# Mutating a nanobody against 3'-to-5' oligoribonuclease A

The target is 3'-to-5' oligoribonuclease A from Lactobacillales: MSVQANILEEIKAYETIMIHRHQRPDPDAIGSQVGLAELLRASFPEKKVYQVGGATGDLGYLAQMQEVDDATYQGALVIVTDTANAPRISDERFAMGDKLIKIDHHPNEEPYGDLMWVQAAASSCSEIIAEFWQLFPEELHMTKEAARLLYAGIVGDTGRFCTRPLLLTP

The starting nanobody, numbered sequentially along its chain, is: QVQLVESGGGLVQAGGSLRLSCAASRSKIIIRRMGWYRQAPGKQRELVADIKLGGRTNYADSVKGRFTIARDNAKNTAYLQMNSLKPEDTAVYYCNAKDILPYREGLWGQGTQVTVSS

Modelled complex:
């Protein structure tokens, strides 16, 4: 089974999913984190999916972070996107869940997690998340909001000066 | 590098109590789970109890209600309180700790003998 299939199986096994990213996020950090969160919410509406992290700086108009209690991590799957090493993860509670997954595009010189999907040839982590959707089209459902976030991450352009909708659907 | 420092154990009469402790040195590495396995002669090593960073505990059926695991995250130390000990609890008890690094079965302590006399 591929690492992508194993990640999907872990997602399906957990009712609570916490998605983390690095400190001082750029558009790819927000795009991959929240794009994945929106993808999973649309695909598995019964699950509780949270995007967690510190201050977003100028990127708050793209997405808002959620505040969760420490107890929410009990029995949860934790996914960290776009973060090459553990010290850069913006919320230290990433280690509190049952299982930890790393999804990243930086060279994997400082590995962490129970499962790792690292594609160093990819120019962004947001395009890795788009690939995840493309690999499992019957299980994962793209929405306009997920597509907007992933596109912002892929191009590094938040669309802040442009109102044209993002087009990641066929 | 993380090293596990174990203490506690020894000889006790049936019905008695013992407390094991396990401290993870060099706290730079985040320890996600700490716990104990035990191995009696001629048997396979089995989980006794573990505790995750968020406080969630897991116990073997044979020790539920008698053993309590706790964790002091500031000291990176776990404690196993063993009450109502039975001769069947006689084993070497091994502290085990899992960090955030991949491909690790965990770090193992040297083991502590617990002997429960009838």
């Amino acid at each position: 089974m591929s690492v992508q299939a194993n990640i999907l199986e872990e997602i399906k096994a957990y009712e609570t999913i916490m998605i983390h990213r690095h400190q001082r996020p750029d558009p790819d950090a927000i795009g991959s984190q929240v794009g994945l969160a929106e993808l999973l919410r649309a695909s598995f509406p019964e699950k509780k999916v949270y995007q967690v992290g510190g201050a977003t700086g100028d990127l708050g108009y793209l997405a808002q972070m959620q505040e969760v209690d420490d107890a929410t991590y009990q029995g949860a799957l934790v996914i960290v996107t776009d973060t090459a090493n553990a010290p850069r993860i913006s919320d230290e509670r990433f280690a509190m869940g049952d299982k930890l997954i790393k999804i990243d595009h930086h060279p994997n010189e400082e590995p962490y997690g129970d499962l790792m999907w690292v594609q160093a040839a990819a120019s962004s982590c947001s395009e890795i998340i788009a690939e995840f959707w493309q690999l499992f089209p019957e299980e994962l459902h793209m929405t306009k909001e997920a597509a907007r976030l992933l596109y912002a991450g892929i191009v590094g352009d938040t669309g802040r000066f442009c109102t044209r909708p993002l087009l990641l659907t066929p | 590098q993380v090293q596990l420092v174990e203490s506690g154990g020894g000889l006790v009469q049936a019905g008695g109590s013992l407390r094991l402790s396990c401290a993870a040195s060099r706290s730079k590495i985040i320890i996600r789970r700490m716990g104990w396995y035990r191995q009696a002669p001629g048997k396979q090593r089995e989980l006794v109890a573990d505790i995750k960073l968020g406080g969630r505990t897991n116990y073997a059926d044979s020790v539920k209600g008698r053993f309590t695991i706790a964790r002091d995250n500031a000291k990176n130390t776990a404690y196993l309180q063993m009450n109502s000990l039975k001769p069947e609890d006689t084993a070497v008890y091994y502290c085990n700790a899992k960090d955030i690094l991949p491909y690790r079965e965990g770090l193992w302590g040297q083991g502590t003998q617990v002997t429960v006399s009838s």

All structures and mutation effects here come from computation, and none has been measured in the lab.

## K52N

Lys52 in CDR2 forms a salt bridge with target Asp98. Replacing it with asparagine is predicted to be helpful, and this mutant becomes the parent. Asn52 hydrogen-bonds to the backbone of target Met96, while binder Ile100 loses its packing on target Phe94. A shorter side chain may let CDR2 sit closer.

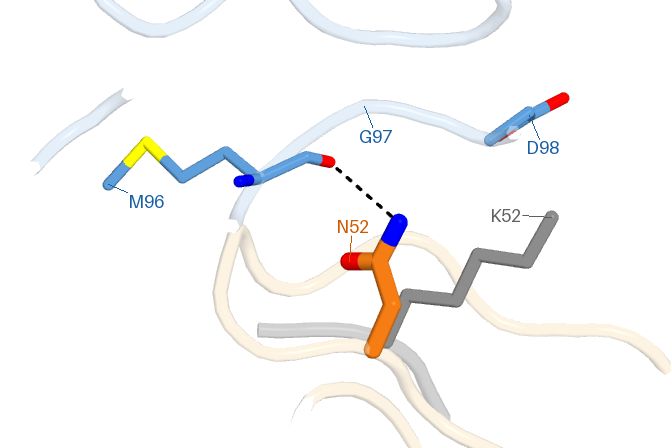
K52N, with the old side chain gray, the new one orange, and target Met96, Gly97 and Asp98 blue. Here and below, any dashes link polar atoms that lie close in one sampled model; the text follows the consensus of the predictions, so the two can differ.

## L53R

Leu53 in CDR2 rests against target Ala95. Arginine is predicted to be beneficial and is carried forward. It reaches both Ala95 and Met96 on the target helix, and binder Ile100 regains target Phe94. No salt bridge appears, so the gain may come from arginine's long aliphatic stem.

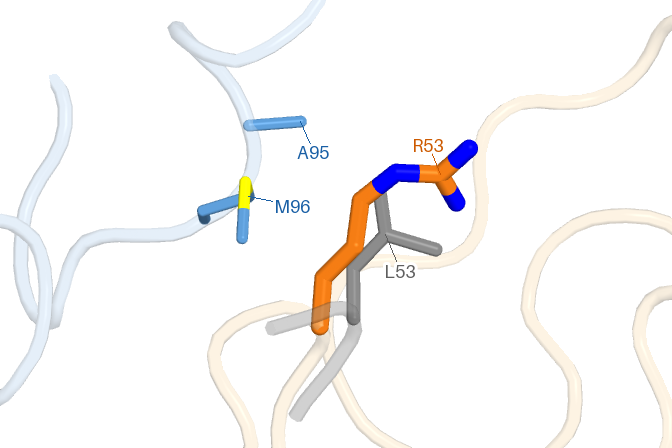
L53R beside target Ala95 and Met96.

## R32M+I100L

Arg32 in CDR1 pairs with target Asp114. Ile100 in CDR3 packs against target Phe94 and Tyr112 and shares a backbone hydrogen bond with target Gly113. The double mutation is predicted to be very harmful, so the parent stays.

Met32 contacts target Ala95 and Leu100 but cannot form the salt bridge, and the new leucine misses Tyr112. Binder Leu101 gains target Pro111, while binder Arg53 and Tyr103 lose target Met96 and Met116, respectively. The new packing apparently cannot offset these losses.

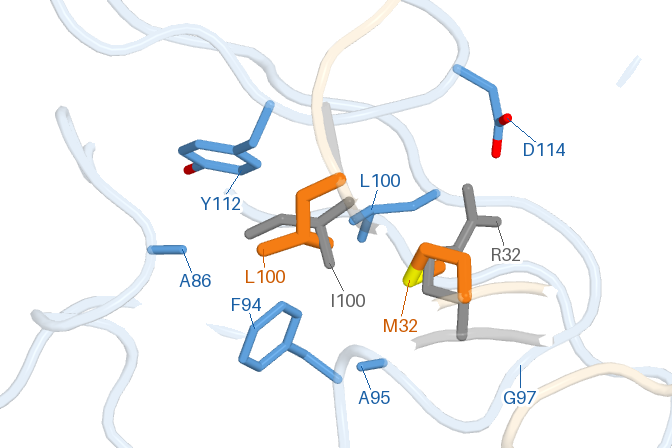
R32M+I100L near target Phe94, Ala95, Leu100, Tyr112 and Asp114.

## R53L+K98Q

Binder Arg53 covers target Ala95 and Met96, while Lys98 in CDR3 only grazes target Asp114. This mutant is predicted to be strongly deleterious and is dropped. It has no reliable placement on the target. Leu53 did allow a placement in the K52N mutant, which differs only at position 98, so the lysine's charge probably matters more than its light contact suggests.

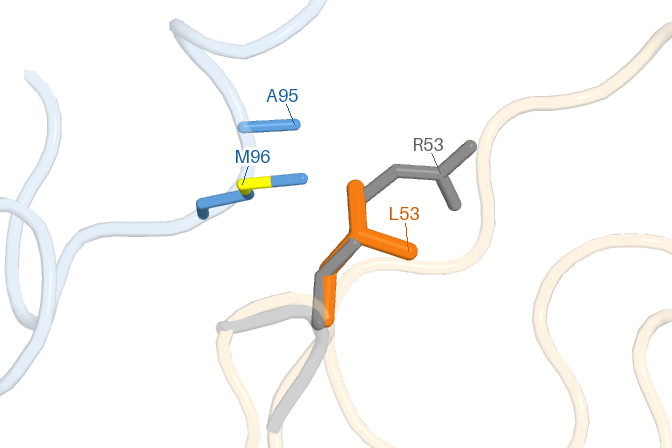
R53L with target Ala95 and Met96.

## R56E+I100V

Arg56 in CDR2 packs and forms a salt bridge with target Asp98, and binder Ile100 meets target Phe94, Tyr112 and Gly113. Together the mutations are predicted to be very harmful, and neither is kept. The binding mode becomes uncertain. Glutamate could repel Asp98 and valine offers less packing surface, but their effects cannot be separated.

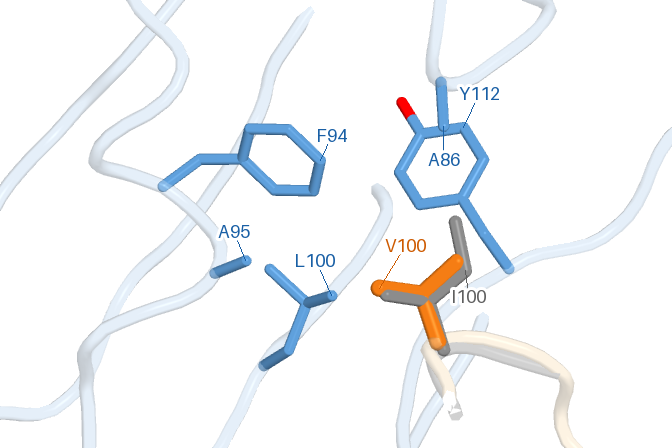
I100V among target Ala86, Phe94, Ala95, Leu100 and Tyr112.

## R32H

Here binder Arg32, the partner of target Asp114, changes alone. Histidine is predicted to be severely deleterious, so arginine stays. No dependable complex emerges. Being shorter and mostly uncharged, histidine is probably a poor substitute in the salt bridge.

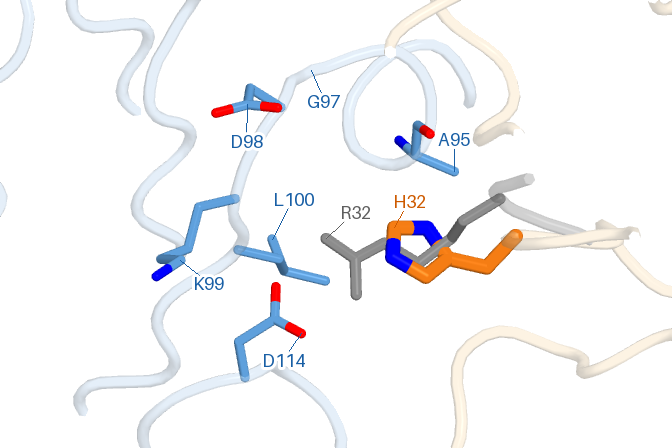
R32H near target Ala95, Gly97, Leu100 and Asp114.

## K28D+R53Y

Lys28 in CDR1 has no stable target contact, whereas binder Arg53 lies across target Ala95 and Met96. The pair is predicted to be very harmful and is discarded. With the nanobody's position unresolved, there are no contacts to explain why. A rigid ring may fit this helix less well than a flexible chain.

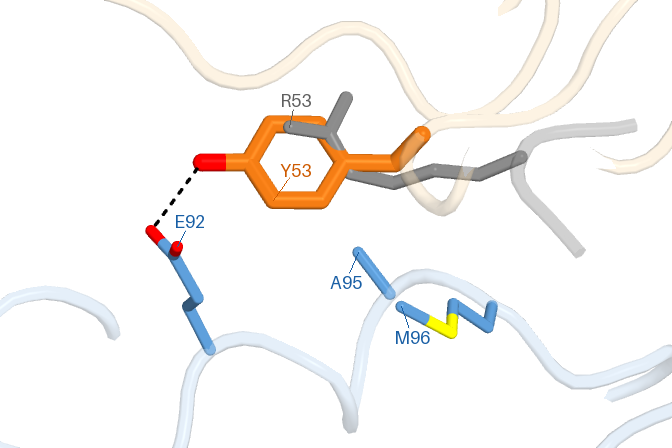
R53Y beside target Glu92, Ala95 and Met96.

## N52F+G54N

In the parent's CDR2, Asn52 now hydrogen-bonds to target Asp98, and the Gly54 backbone to target Gln74. Changing both is predicted to be highly deleterious, and the parent stands. The mutant cannot be placed with confidence. Phenylalanine adds bulk and cannot make the side-chain hydrogen bond, while replacing glycine may strain the turn.

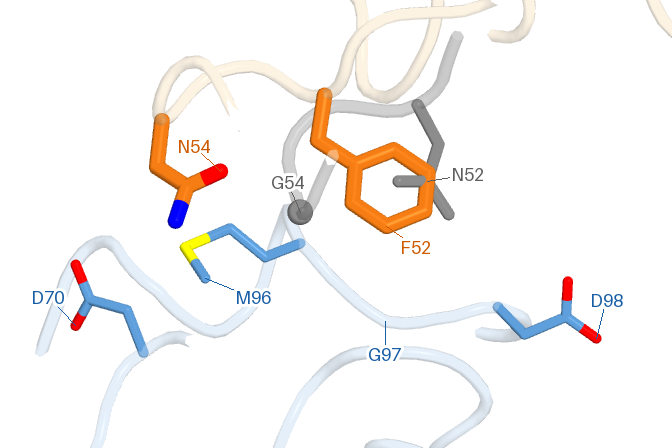
N52F+G54N with target Asp70, Met96, Gly97 and Asp98.

## R53Q+Y103M

Binder Arg53 contacts target Ala95 and Met96, and Tyr103 in CDR3 leans on target Met116. This combination is predicted to be very harmful and is not kept. No clear binding geometry remains, perhaps because two separate packing patches are disturbed at once.

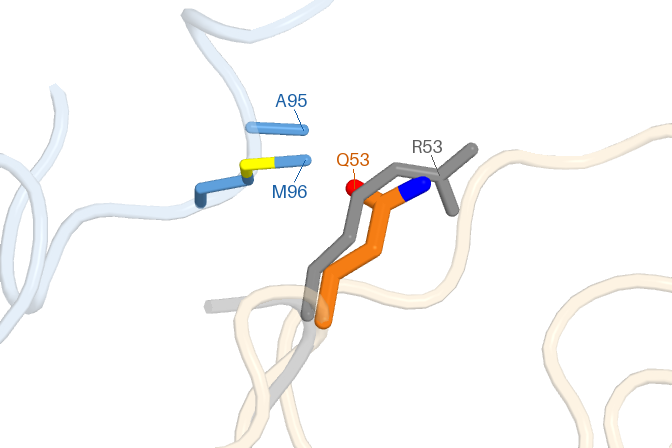
R53Q next to target Ala95 and Met96.

## G54N+P102D

Binder Gly54 bonds through its backbone to target Gln74, and Pro102 in CDR3 nestles against target Pro111, Tyr112 and Met116. The mutant is predicted to be strongly deleterious, leaving the parent unchanged. Its placement is unreliable. Aspartate would put a charge against a largely nonpolar patch, though G54N, now present in two poor mutants, is also suspect.

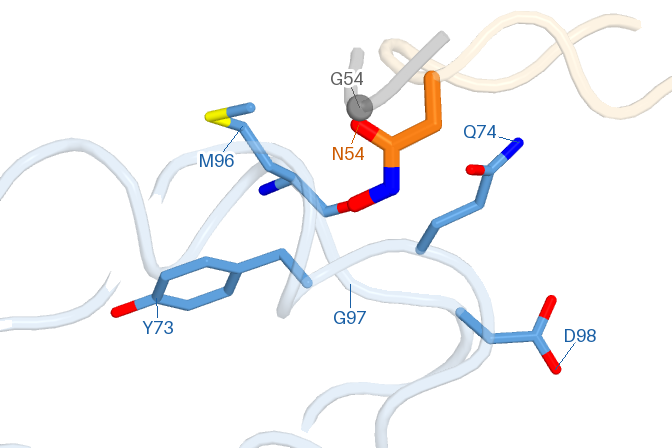
G54N near target Tyr73, Gln74, Met96, Gly97 and Asp98.

## R56S+P102L

Binder Arg56 pairs with target Asp98, and binder Pro102 sits on target Pro111, Tyr112 and Met116. These mutations are predicted to be very harmful together and are dropped. No trustworthy complex results. Leucine is nonpolar, so proline's shape and rigidity may be what counts, but serine could also contribute.

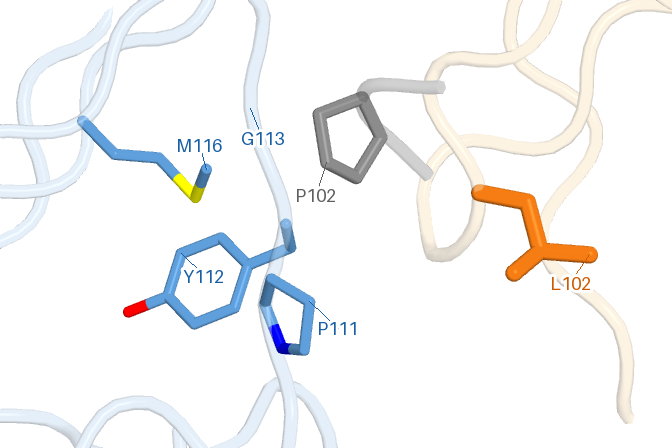
P102L laid onto the parent's pose, with target Pro111, Tyr112, Gly113 and Met116.

## K28D+G55H

Binder Lys28 makes no lasting contact, and Gly55 in CDR2 just brushes target Gln74. The pair is predicted to be beneficial and gives the new parent. Asp28 stays unengaged and His55 still only brushes Gln74, although binder Arg32 gains packing on target Leu100. The mutated residues' own contacts do not explain the improvement. Since Asp28 is tolerated here, tyrosine looks the likelier problem in K28D+R53Y.

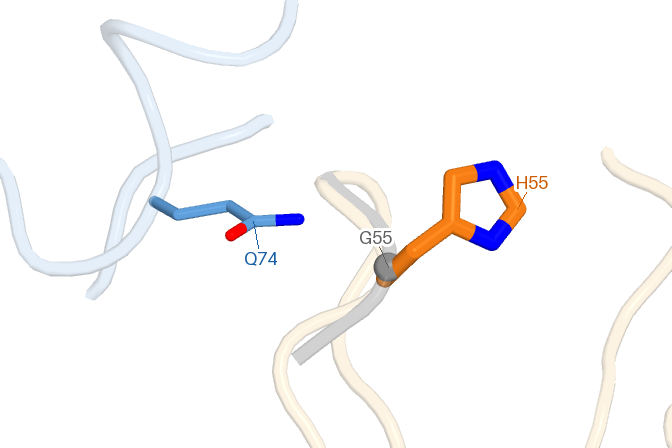
G55H beside target Gln74.

## N52T+L101Y

Binder Asn52 hydrogen-bonds to target Asp98, while Leu101 in CDR3 lightly touches target Pro111 and Gly113. This mutant is predicted to be helpful, and both mutations are kept.

Thr52 only skims target Met96, Gly97 and Asp98, and Tyr101 hardly reaches Pro111. Elsewhere, binder Lys98 regains a salt bridge with target Asp114, binder Tyr103 shifts from target Met116 to Pro111, and binder Ile100 loses target Tyr112. The benefit may therefore come indirectly, from CDR3 settling differently.

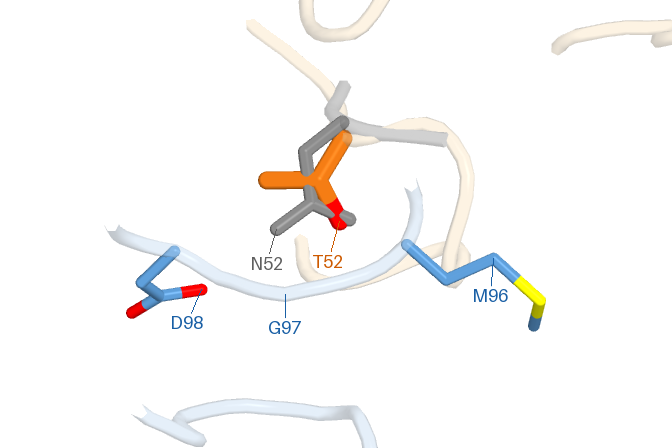
N52T with target Met96, Gly97 and Asp98.

## R56G+E105D

Binder Arg56 packs against target Gln74 and Asp98, forming a salt bridge with the latter. Glu105 in CDR3 has no steady partner. The combination is predicted to be beneficial and becomes the parent.

Gly56 merely grazes Gln74, Asp105 remains unengaged, and binder Tyr103 loses target Pro111. Contacts do not account for the gain, though glycine might relax the CDR2 turn. The salt bridge is evidently dispensable in this background, so its loss alone may not explain the earlier Arg56 mutants.

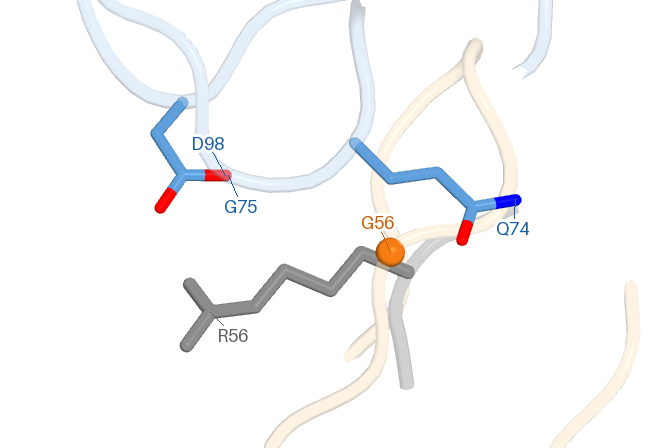
R56G near target Gln74, Gly75 and Asp98.

## R32I

Binder Arg32 now lies against target Ala95 and Leu100 as well as pairing with Asp114. Isoleucine is predicted to be harmful, so the parent is retained. Ile32 only skirts target Ala95, Gly97 and Leu100, and the salt bridge is gone. Binder Ile30 loses target Phe94, while binder Tyr103 recovers target Pro111. As the methionine and histidine mutants also suggest, this position seems to need both reach and positive charge.

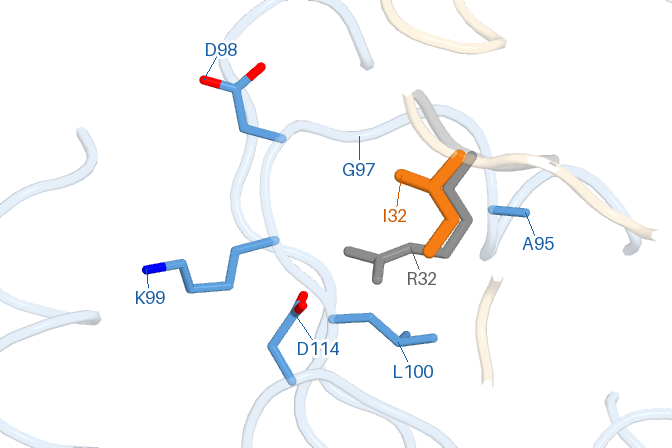
R32I among target Ala95, Gly97, Leu100 and Asp114.

## K28D+K52T+L53R+G55H+R56G+L101Y+E105D

The best design overall is the parent left by R56G+E105D. Its mutations are together predicted to be strongly beneficial relative to the start, and its interface is modelled with confidence.

Its sequence is: QVQLVESGGGLVQAGGSLRLSCAASRSDIIIRRMGWYRQAPGKQRELVADITRGHGTNYADSVKGRFTIARDNAKNTAYLQMNSLKPEDTAVYYCNAKDIYPYRDGLWGQGTQVTVSS

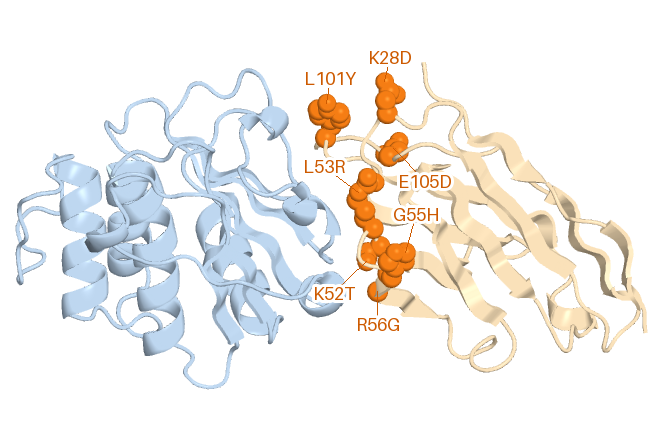
The final complex, with the target pale blue, the binder pale orange, and side chains that differ from the start as orange spheres.

## What this target wants from a binder

The predictions favor positive charge facing target Asp114, supplied by binder Arg32 and Lys98. Arginine at 32 has the most direct support, since both single replacements do worse.

They also favor nonpolar packing, with binder Ile30 and Ile100 on target Phe94, binder Pro102 on target Pro111, Tyr112 and Met116, and binder Tyr103 on that same methionine. The Ile100 backbone also bonds to target Gly113. None of these binder positions is mutated alone, so their exact preferences are less certain.

In CDR2, the favored pattern is a small polar residue at 52, arginine at 53 across target Ala95 and Met96, and glycine at 54, whose backbone bonds to target Gln74 and Met96. Arg33 in CDR1 adds a hydrogen bond to the backbone of target Asp98.

Binder positions 28, 55, 56, 101 and 105 accept at least some change. The predictions argue against removing the charges near target Asp114 and, more tentatively, against aromatic rings at binder positions 52 and 53 or replacing binder Gly54, Ile100 or Pro102.